Target, a bacterial PIN domain-containing protein: MNLLLDTHALIWAANEPEKLPSAVRSAIEDPDNHIWISAVSAIEVAIKFRIGKLEGADELAKRFETVIAGFGFDQLPISVAHASLAGLLPFDHRDPFDRILIAQSQIEQYALVSNEKLFDQLGVIRFW

Starting binder, a nanobody (VHH): EVQLVESGGGLVQAGESLRLSCAASGSVFSLGLAGWYRQPPGKQREGVAAIDPDGSTLYAESVKGRFAISKANAKNTVYLQMNSLRPEDTAVYYCKVLFRTVGYWGQGTQVTVSS

A model of the two together, with the target as the first chain:
Amino acid sequence: MNLLLDTHALIWAANEPEKLPSAVRSAIEDPDNHIWISAVSAIEVAIKFRIGKLEGADELAKRFETVIAGFGFDQLPISVAHASLAGLLPFDHRDPFDRILIAQSQIEQYALVSNEKLFDQLGVIRFW
Amino acid sequence: EVQLVESGGGLVQAGESLRLSCAASGSVFSLGLAGWYRQPPGKQREGVAAIDPDGSTLYAESVKGRFAISKANAKNTVYLQMNSLRPEDTAVYYCKVLFRTVGYWGQGTQVTVSS
């Protein structure tokens, strides 16, 4: 199964895996699953680190590519198609990071790992 | 226009099995990522199982080993085989299927498991 982590799921997986539900942690650790990390999570983590809002995940912020590679996670770049769809989503929430993740989940057909239940109203399959 | 019709729900005894079906009608598209959700009485909807276009599966911990999701691409149908049912599995079950980038929900089918 291809799984796209939202940024909070990534931060917990890398730094505080005990905060993940057991089913989510098991799915992330299952070698039959491919774990995808969006480039949008890289910028969100970097911003949170720079403004002092990233508790205890300094290595993820400083060495993002190396850390996710160490977990066996794959990089997912943002395409023009991802960005265009994100801007057009009929979704009242204005968070561009969430909109990009939703668009990537839809286009790539990846299950979205997120605890945000509002995403169930959108064209994604959410796992939590 | 795509419509999803769930079927196969009903009242059963603990330990019995049910098979749910979710058939797509209307426009003919390849099945994308699909899943089953359930809403227990008085609780929020929760994910149960998912299947991708390649047939890879994912399960909630509470159903792993008891439930099996599958699909028939030629019929645009997704299935949920539910074995060893427990009273805690009582819920309205919904399928959700992605065609291209659009998600479609079924209307729901009631599953009731009595002790």

Residues are numbered sequentially along each chain, not by an antibody scheme. All structures and outcomes were computed, and none was checked by experiment.

The site centred on the target's strand residues M1, A111, I125 and F127, a largely hydrophobic surface bordered by the loops carrying Q109 and G123 and by the helix residues A23, Q106, K117 and D120. The starting nanobody met the strands with L33 from CDR1 and D52, S56 and L58 from CDR2. Its CDR3 residues K96, L98, R100 and T101 lay along the bordering loops and helices, and its framework added contacts through Y37, Q44, E61 and W105. Each mutant was made from, and compared with, the best design up to that point, called the parent.

## Mutant 1: A50V

A50, in the binder's CDR2, only grazed target M1 and I125. With valine in its place, computed binding went up, and the mutant became the parent. V50 rested against target M1, I125 and F127. Elsewhere, binder L58 reached target A27, while binder L33 lost target M1 and binder E61 lost target A23. The two extra methyl groups probably filled space over the hydrophobic strands that alanine had left open.

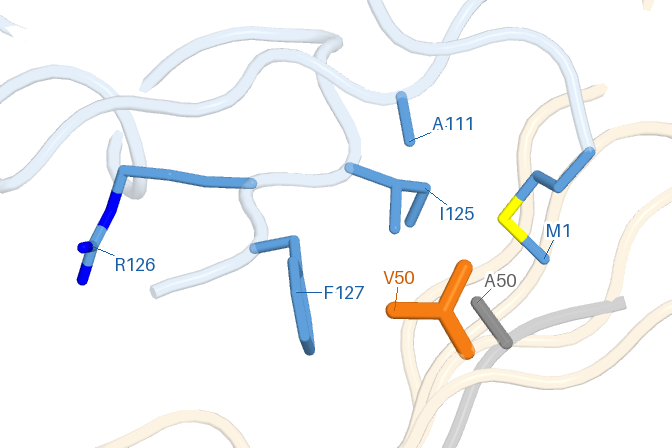
A50V, with the old side chain in gray, the new one in orange, and target M1, A111, I125, R126 and F127 in blue. Throughout, dashed lines are the polar contacts of just the one model drawn; the description keeps to bonds found in a majority of the models.

## Mutant 2: L33D

L33 in CDR1 lay against target Y110, A111 and I125, and its backbone hydrogen-bonded to target Q109. The aspartate mutant was predicted to bind far worse. It could not be placed reliably on the target, so its contacts were unknown. A likely cause was the cost of stripping water from a carboxylate to set it on a nonpolar patch.

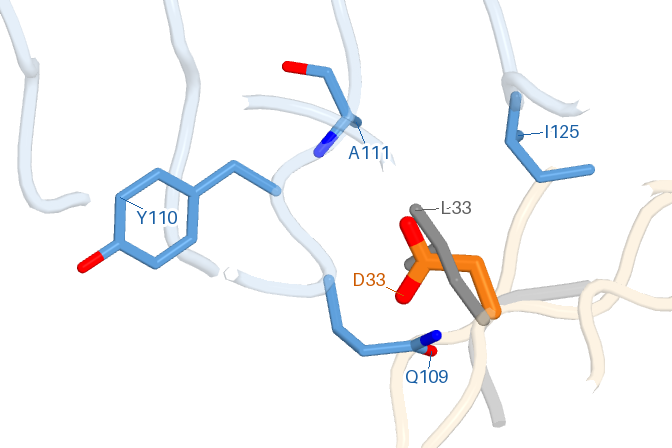
L33D laid onto the parent's pose, beside target Q109, Y110, A111 and I125.

## Mutant 3: L98V

In CDR3, L98 spanned target Q109, G123, V124 and I125. Shortening it to valine decreased predicted affinity. V98 kept the other contacts but no longer reached target Q109, and the backbone of binder R100 lost its hydrogen bond to that glutamine. Leucine's extra length seemed to help hold CDR3 against the target's Q109 loop.

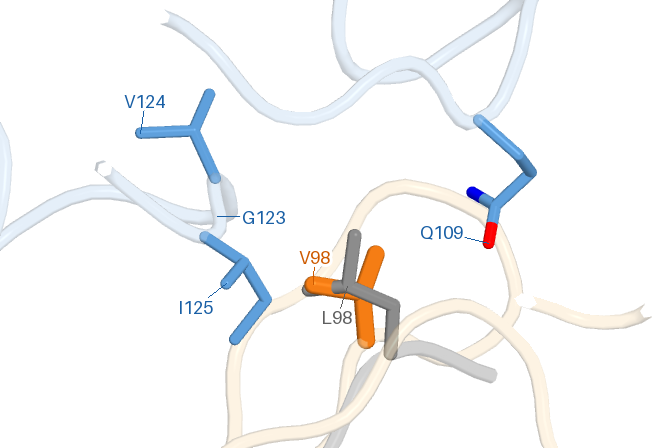
L98V with target Q109, G123, V124 and I125.

## Mutant 4: L33S

Serine replaced binder L33, the leucine that covered target Y110, A111 and I125 and bonded through its backbone to target Q109. Computed binding fell sharply, and no dependable arrangement of the complex emerged. Because serine is uncharged, charge alone could not account for both results at this position. The shared problem was more likely the exchange of a large hydrophobic side chain for a smaller, polar one.

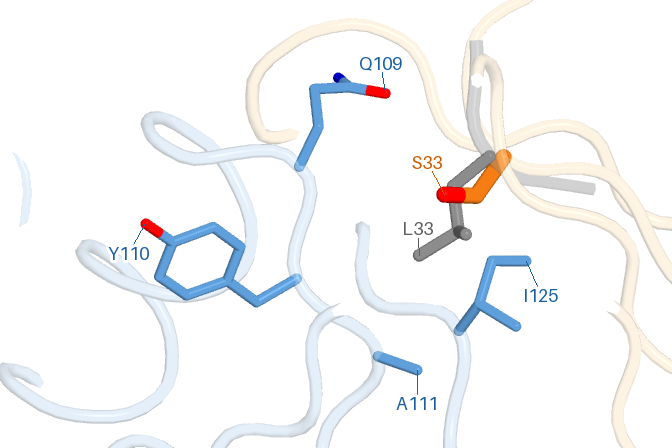
L33S laid onto the parent's pose, with target Q109, Y110, A111 and I125.

## Mutant 5: L58F

L58 in CDR2 sat among target M1, L3, A27 and F127. Phenylalanine there made a much poorer predicted binder, whose position on the target was uncertain. Both side chains are hydrophobic, so shape was the probable difficulty: a broad, rigid ring may not have fitted the space that held leucine.

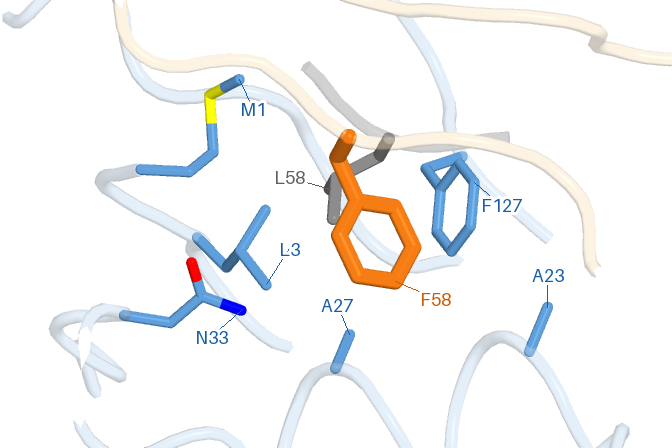
L58F among target M1, L3, A23, A27, N33 and F127.

## Mutant 6: S56G

Another CDR2 residue, S56, leaned on target M1. Changing it to glycine left predicted affinity about the same, and the parent was kept. G56 made only faint contact with target M1. Binder L58 lost target A27, and binder L98 exchanged target I125 for Q106. The serine side chain apparently contributed little, despite lying at the interface.

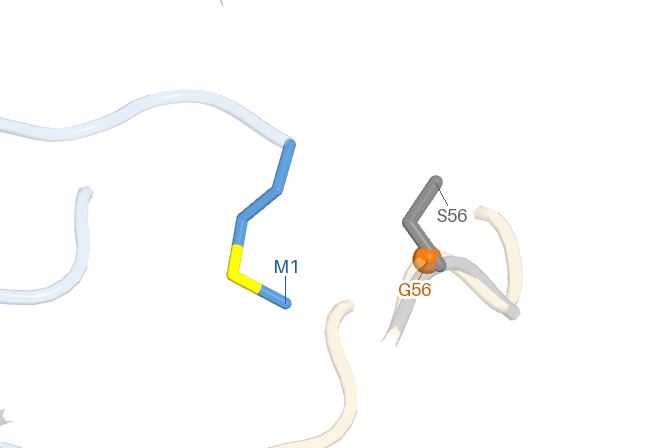
S56G next to target M1.

## Mutant 7: Y59F

Y59 in CDR2 was only just within reach of target A23 and F127. Removing its hydroxyl group made no appreciable difference to computed binding, and the mutation was not carried forward. F59 skimmed the same two residues, which suggested that the hydroxyl had no important partner on the target.

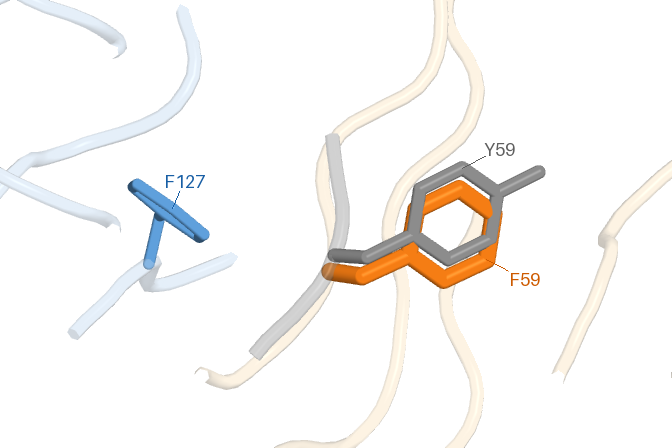
Y59F near target F127.

## Mutant 8: L31T

L31 in CDR1 had no consistent contact with the target. Threonine at this position was predicted to improve binding, and the mutant, now A50V+L31T, became the parent. T31 itself only brushed target Q109, but CDR3 contacts shifted. Binder L98 gained a contact with target Q106 and a backbone hydrogen bond to target Q109 while leaving target I125, and binder R100 lost its backbone bond to target Q109. The benefit may have been indirect, with a smaller, more polar residue letting the neighbouring loops settle differently.

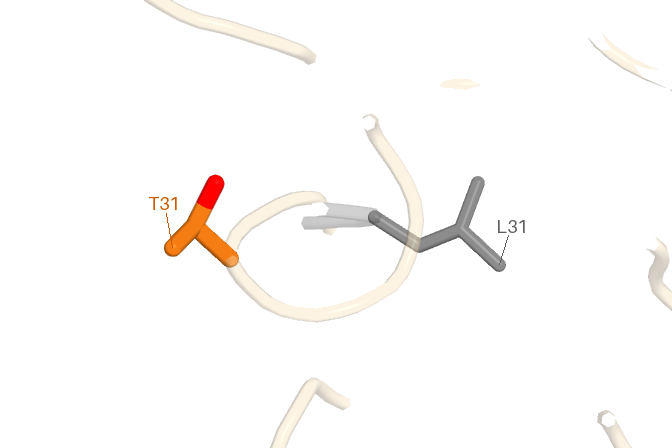
L31T, with the old binder laid onto the new pose and no target residue close enough to be drawn.

## Mutant 9: T101F

T101 in CDR3 touched target Q106 and I107, with a hydrogen bond from its backbone to the glutamine. Predicted affinity decreased when it became phenylalanine. The ring still met both target residues, but the hydrogen bond was gone. The added bulk may have nudged the binder's backbone away from the target helix without finding a new partner in return.

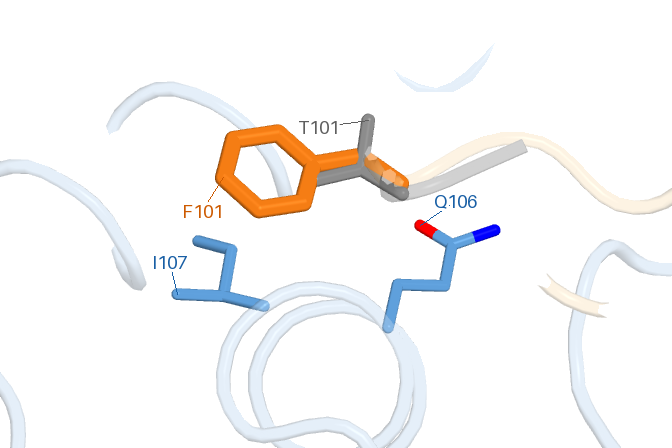
T101F beside target Q106 and I107.

## Mutant 10: V50A

This mutation returned binder V50, then in contact with target M1 and I125, to the original alanine. Computed binding went down by a large margin. A50 scarcely reached either residue, which supported the idea that valine filled a gap over the target's strands. Threonine at binder position 31 evidently did not make that packing dispensable.

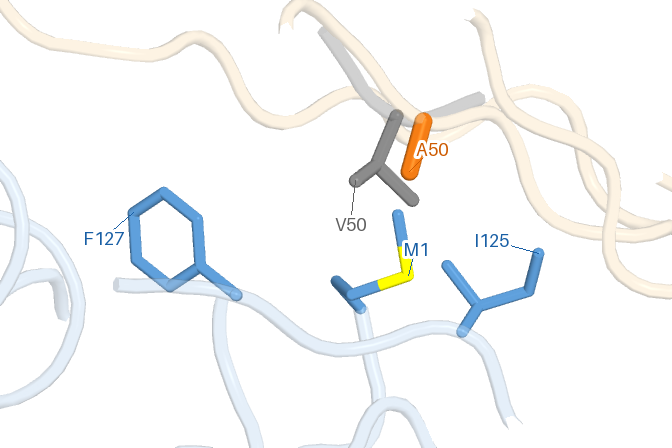
V50A with target M1, I125 and F127.

## Mutant 11: R100F

In the parent, R100 of CDR3 had only a glancing contact with target Q109. The phenylalanine mutant was predicted to bind about equally well and was not kept. The backbone of F100 hydrogen-bonded to target Q109, binder L33 picked up target Q109 and Y110, and binder T101 reached target L85. Why these additions brought no net gain was unclear, but arginine's positive charge appeared to be unnecessary.

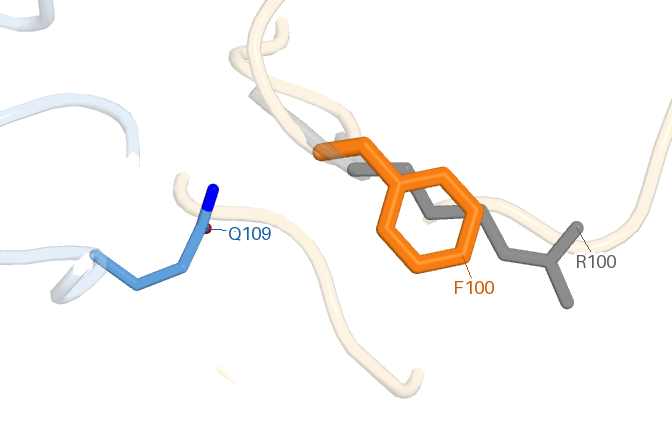
R100F next to target Q109.

## Mutant 12: L58F

Phenylalanine replaced binder L58 in the A50V+L31T parent, where the leucine nestled against target M1, L3 and F127. The mutation was predicted to impair binding severely, and the mutant again had no well-defined placement on the target. The same result in two backgrounds strengthened the inference that this spot could not accommodate the ring.

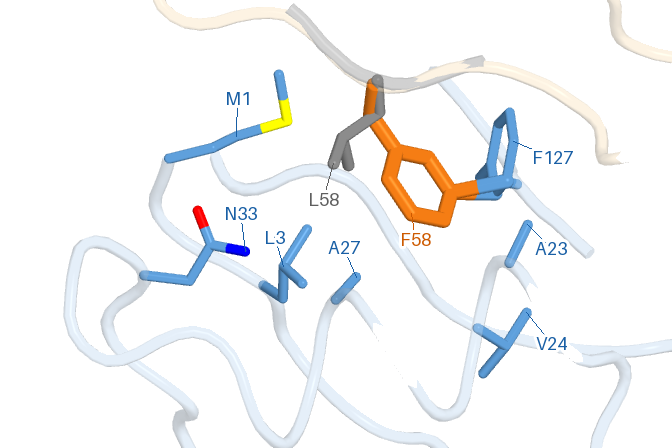
L58F among target M1, L3, A23, V24, A27, N33 and F127.

## Mutant 13: G32M

G32 in CDR1 lay at the fringe of target Q109. With methionine there, the nanobody was a poorer predicted binder. M32 had just as little contact with the glutamine, and the only addition was between binder T101 and target L85, so the contacts did not explain the decline. Glycine may have allowed a loop conformation that was less comfortable for methionine.

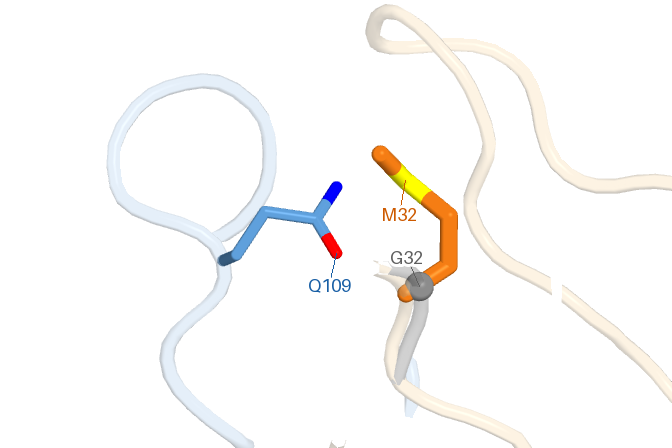
G32M near target Q109.

## Mutant 14: R100N

Asparagine took the place of binder R100, which hardly engaged target Q109. Predicted affinity increased, and this mutant became the parent. The backbones of binder N100 and T31 both formed hydrogen bonds to target Q109, although binder T101 stopped packing against target Q106. F100 had made a backbone bond to the same residue without benefit, so that bond alone was an unlikely explanation. The short, polar asparagine may have let CDR1 and CDR3 hold target Q109 together.

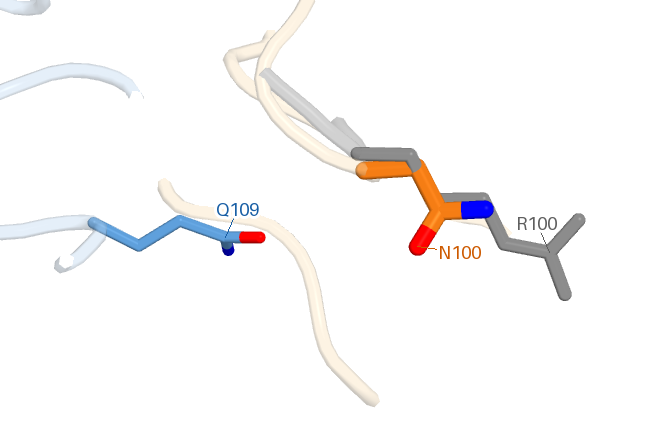
R100N beside target Q109.

## Mutant 15: D52I

D52 in CDR2 lay against target M1. Isoleucine in its place brought computed binding down steeply. No trustworthy binding geometry was obtained, so there were no new contacts to interpret. Although a hydrophobic residue might seem a natural partner for methionine, aspartate often stabilises turns by bonding to nearby backbone, and it may have been holding CDR2 in shape.

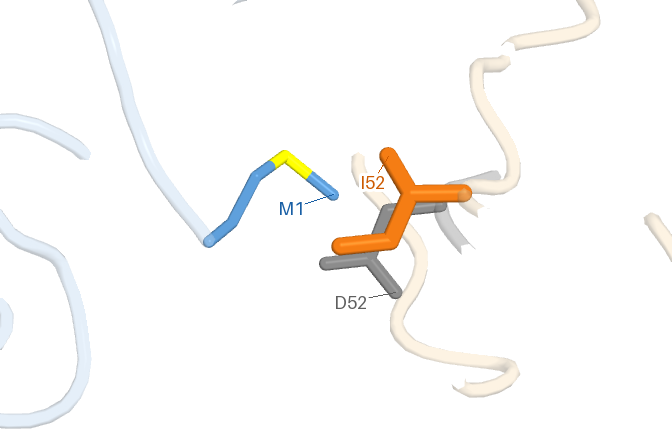
D52I with target M1.

## Mutant 16: V50A

Binder V50, still resting on target M1 and I125, was changed to alanine in the parent that carried N100. The mutant was predicted to bind far worse. A50 kept only marginal contact with those residues, and the losses spread. The backbone hydrogen bonds from binder N100 to target Q109 and from binder T101 to target Q106 disappeared, as did the contact between binder W105 and target D120. Valine thus seemed to help seat the whole nanobody as well as fill a local gap.

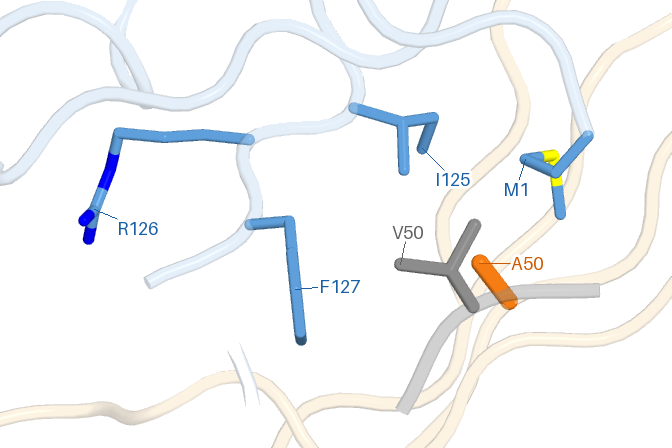
V50A with target M1, I125, R126 and F127.

## The resulting design

The best design overall was mutant 14, carrying L31T+A50V+R100N. It was predicted to bind far better than the starting nanobody, and its interface was modelled with confidence.

Final sequence: EVQLVESGGGLVQAGESLRLSCAASGSVFSTGLAGWYRQPPGKQREGVAVIDPDGSTLYAESVKGRFAISKANAKNTVYLQMNSLRPEDTAVYYCKVLFNTVGYWGQGTQVTVSS

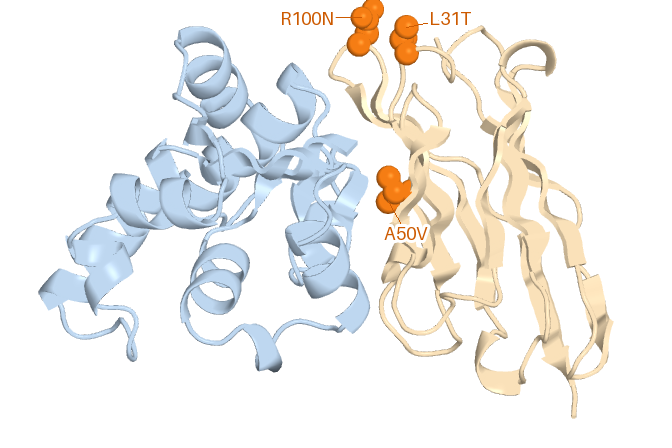
The whole final complex, with the target in pale blue, the binder in pale orange and the side chains that differ from the start as orange spheres.

## What the target wanted from a binder

The predictions favored closely fitting aliphatic side chains over the target's strands: binder L33 on target A111 and I125, binder V50 on target M1 and I125, and binder L58 on target M1, L3 and F127. Small polar or charged residues at 33, a return to alanine at 50 and phenylalanine at 58 were all predicted to be very costly.

Around target Q106 and Q109, the predictions favored hydrogen bonds from the binder's backbone, made in the final design by T31, L98, N100 and T101. Compact polar side chains suited binder positions 31, 100 and 101, while 98 did better with leucine's reach than with valine. Binder K96 bonded to the backbone of target D120, L122 and V124, and framework residues Y37, Q44, E61 and W105 completed the interface, but none of these was mutated, so their importance remained untested.

Binder positions 56 and 59 tolerated the small trims tried. Beyond the hydrophobic centre, the changes to avoid for predicted binding were bulk at binder G32 or T101, shortening of binder L98 and, most of all, isoleucine in place of binder D52.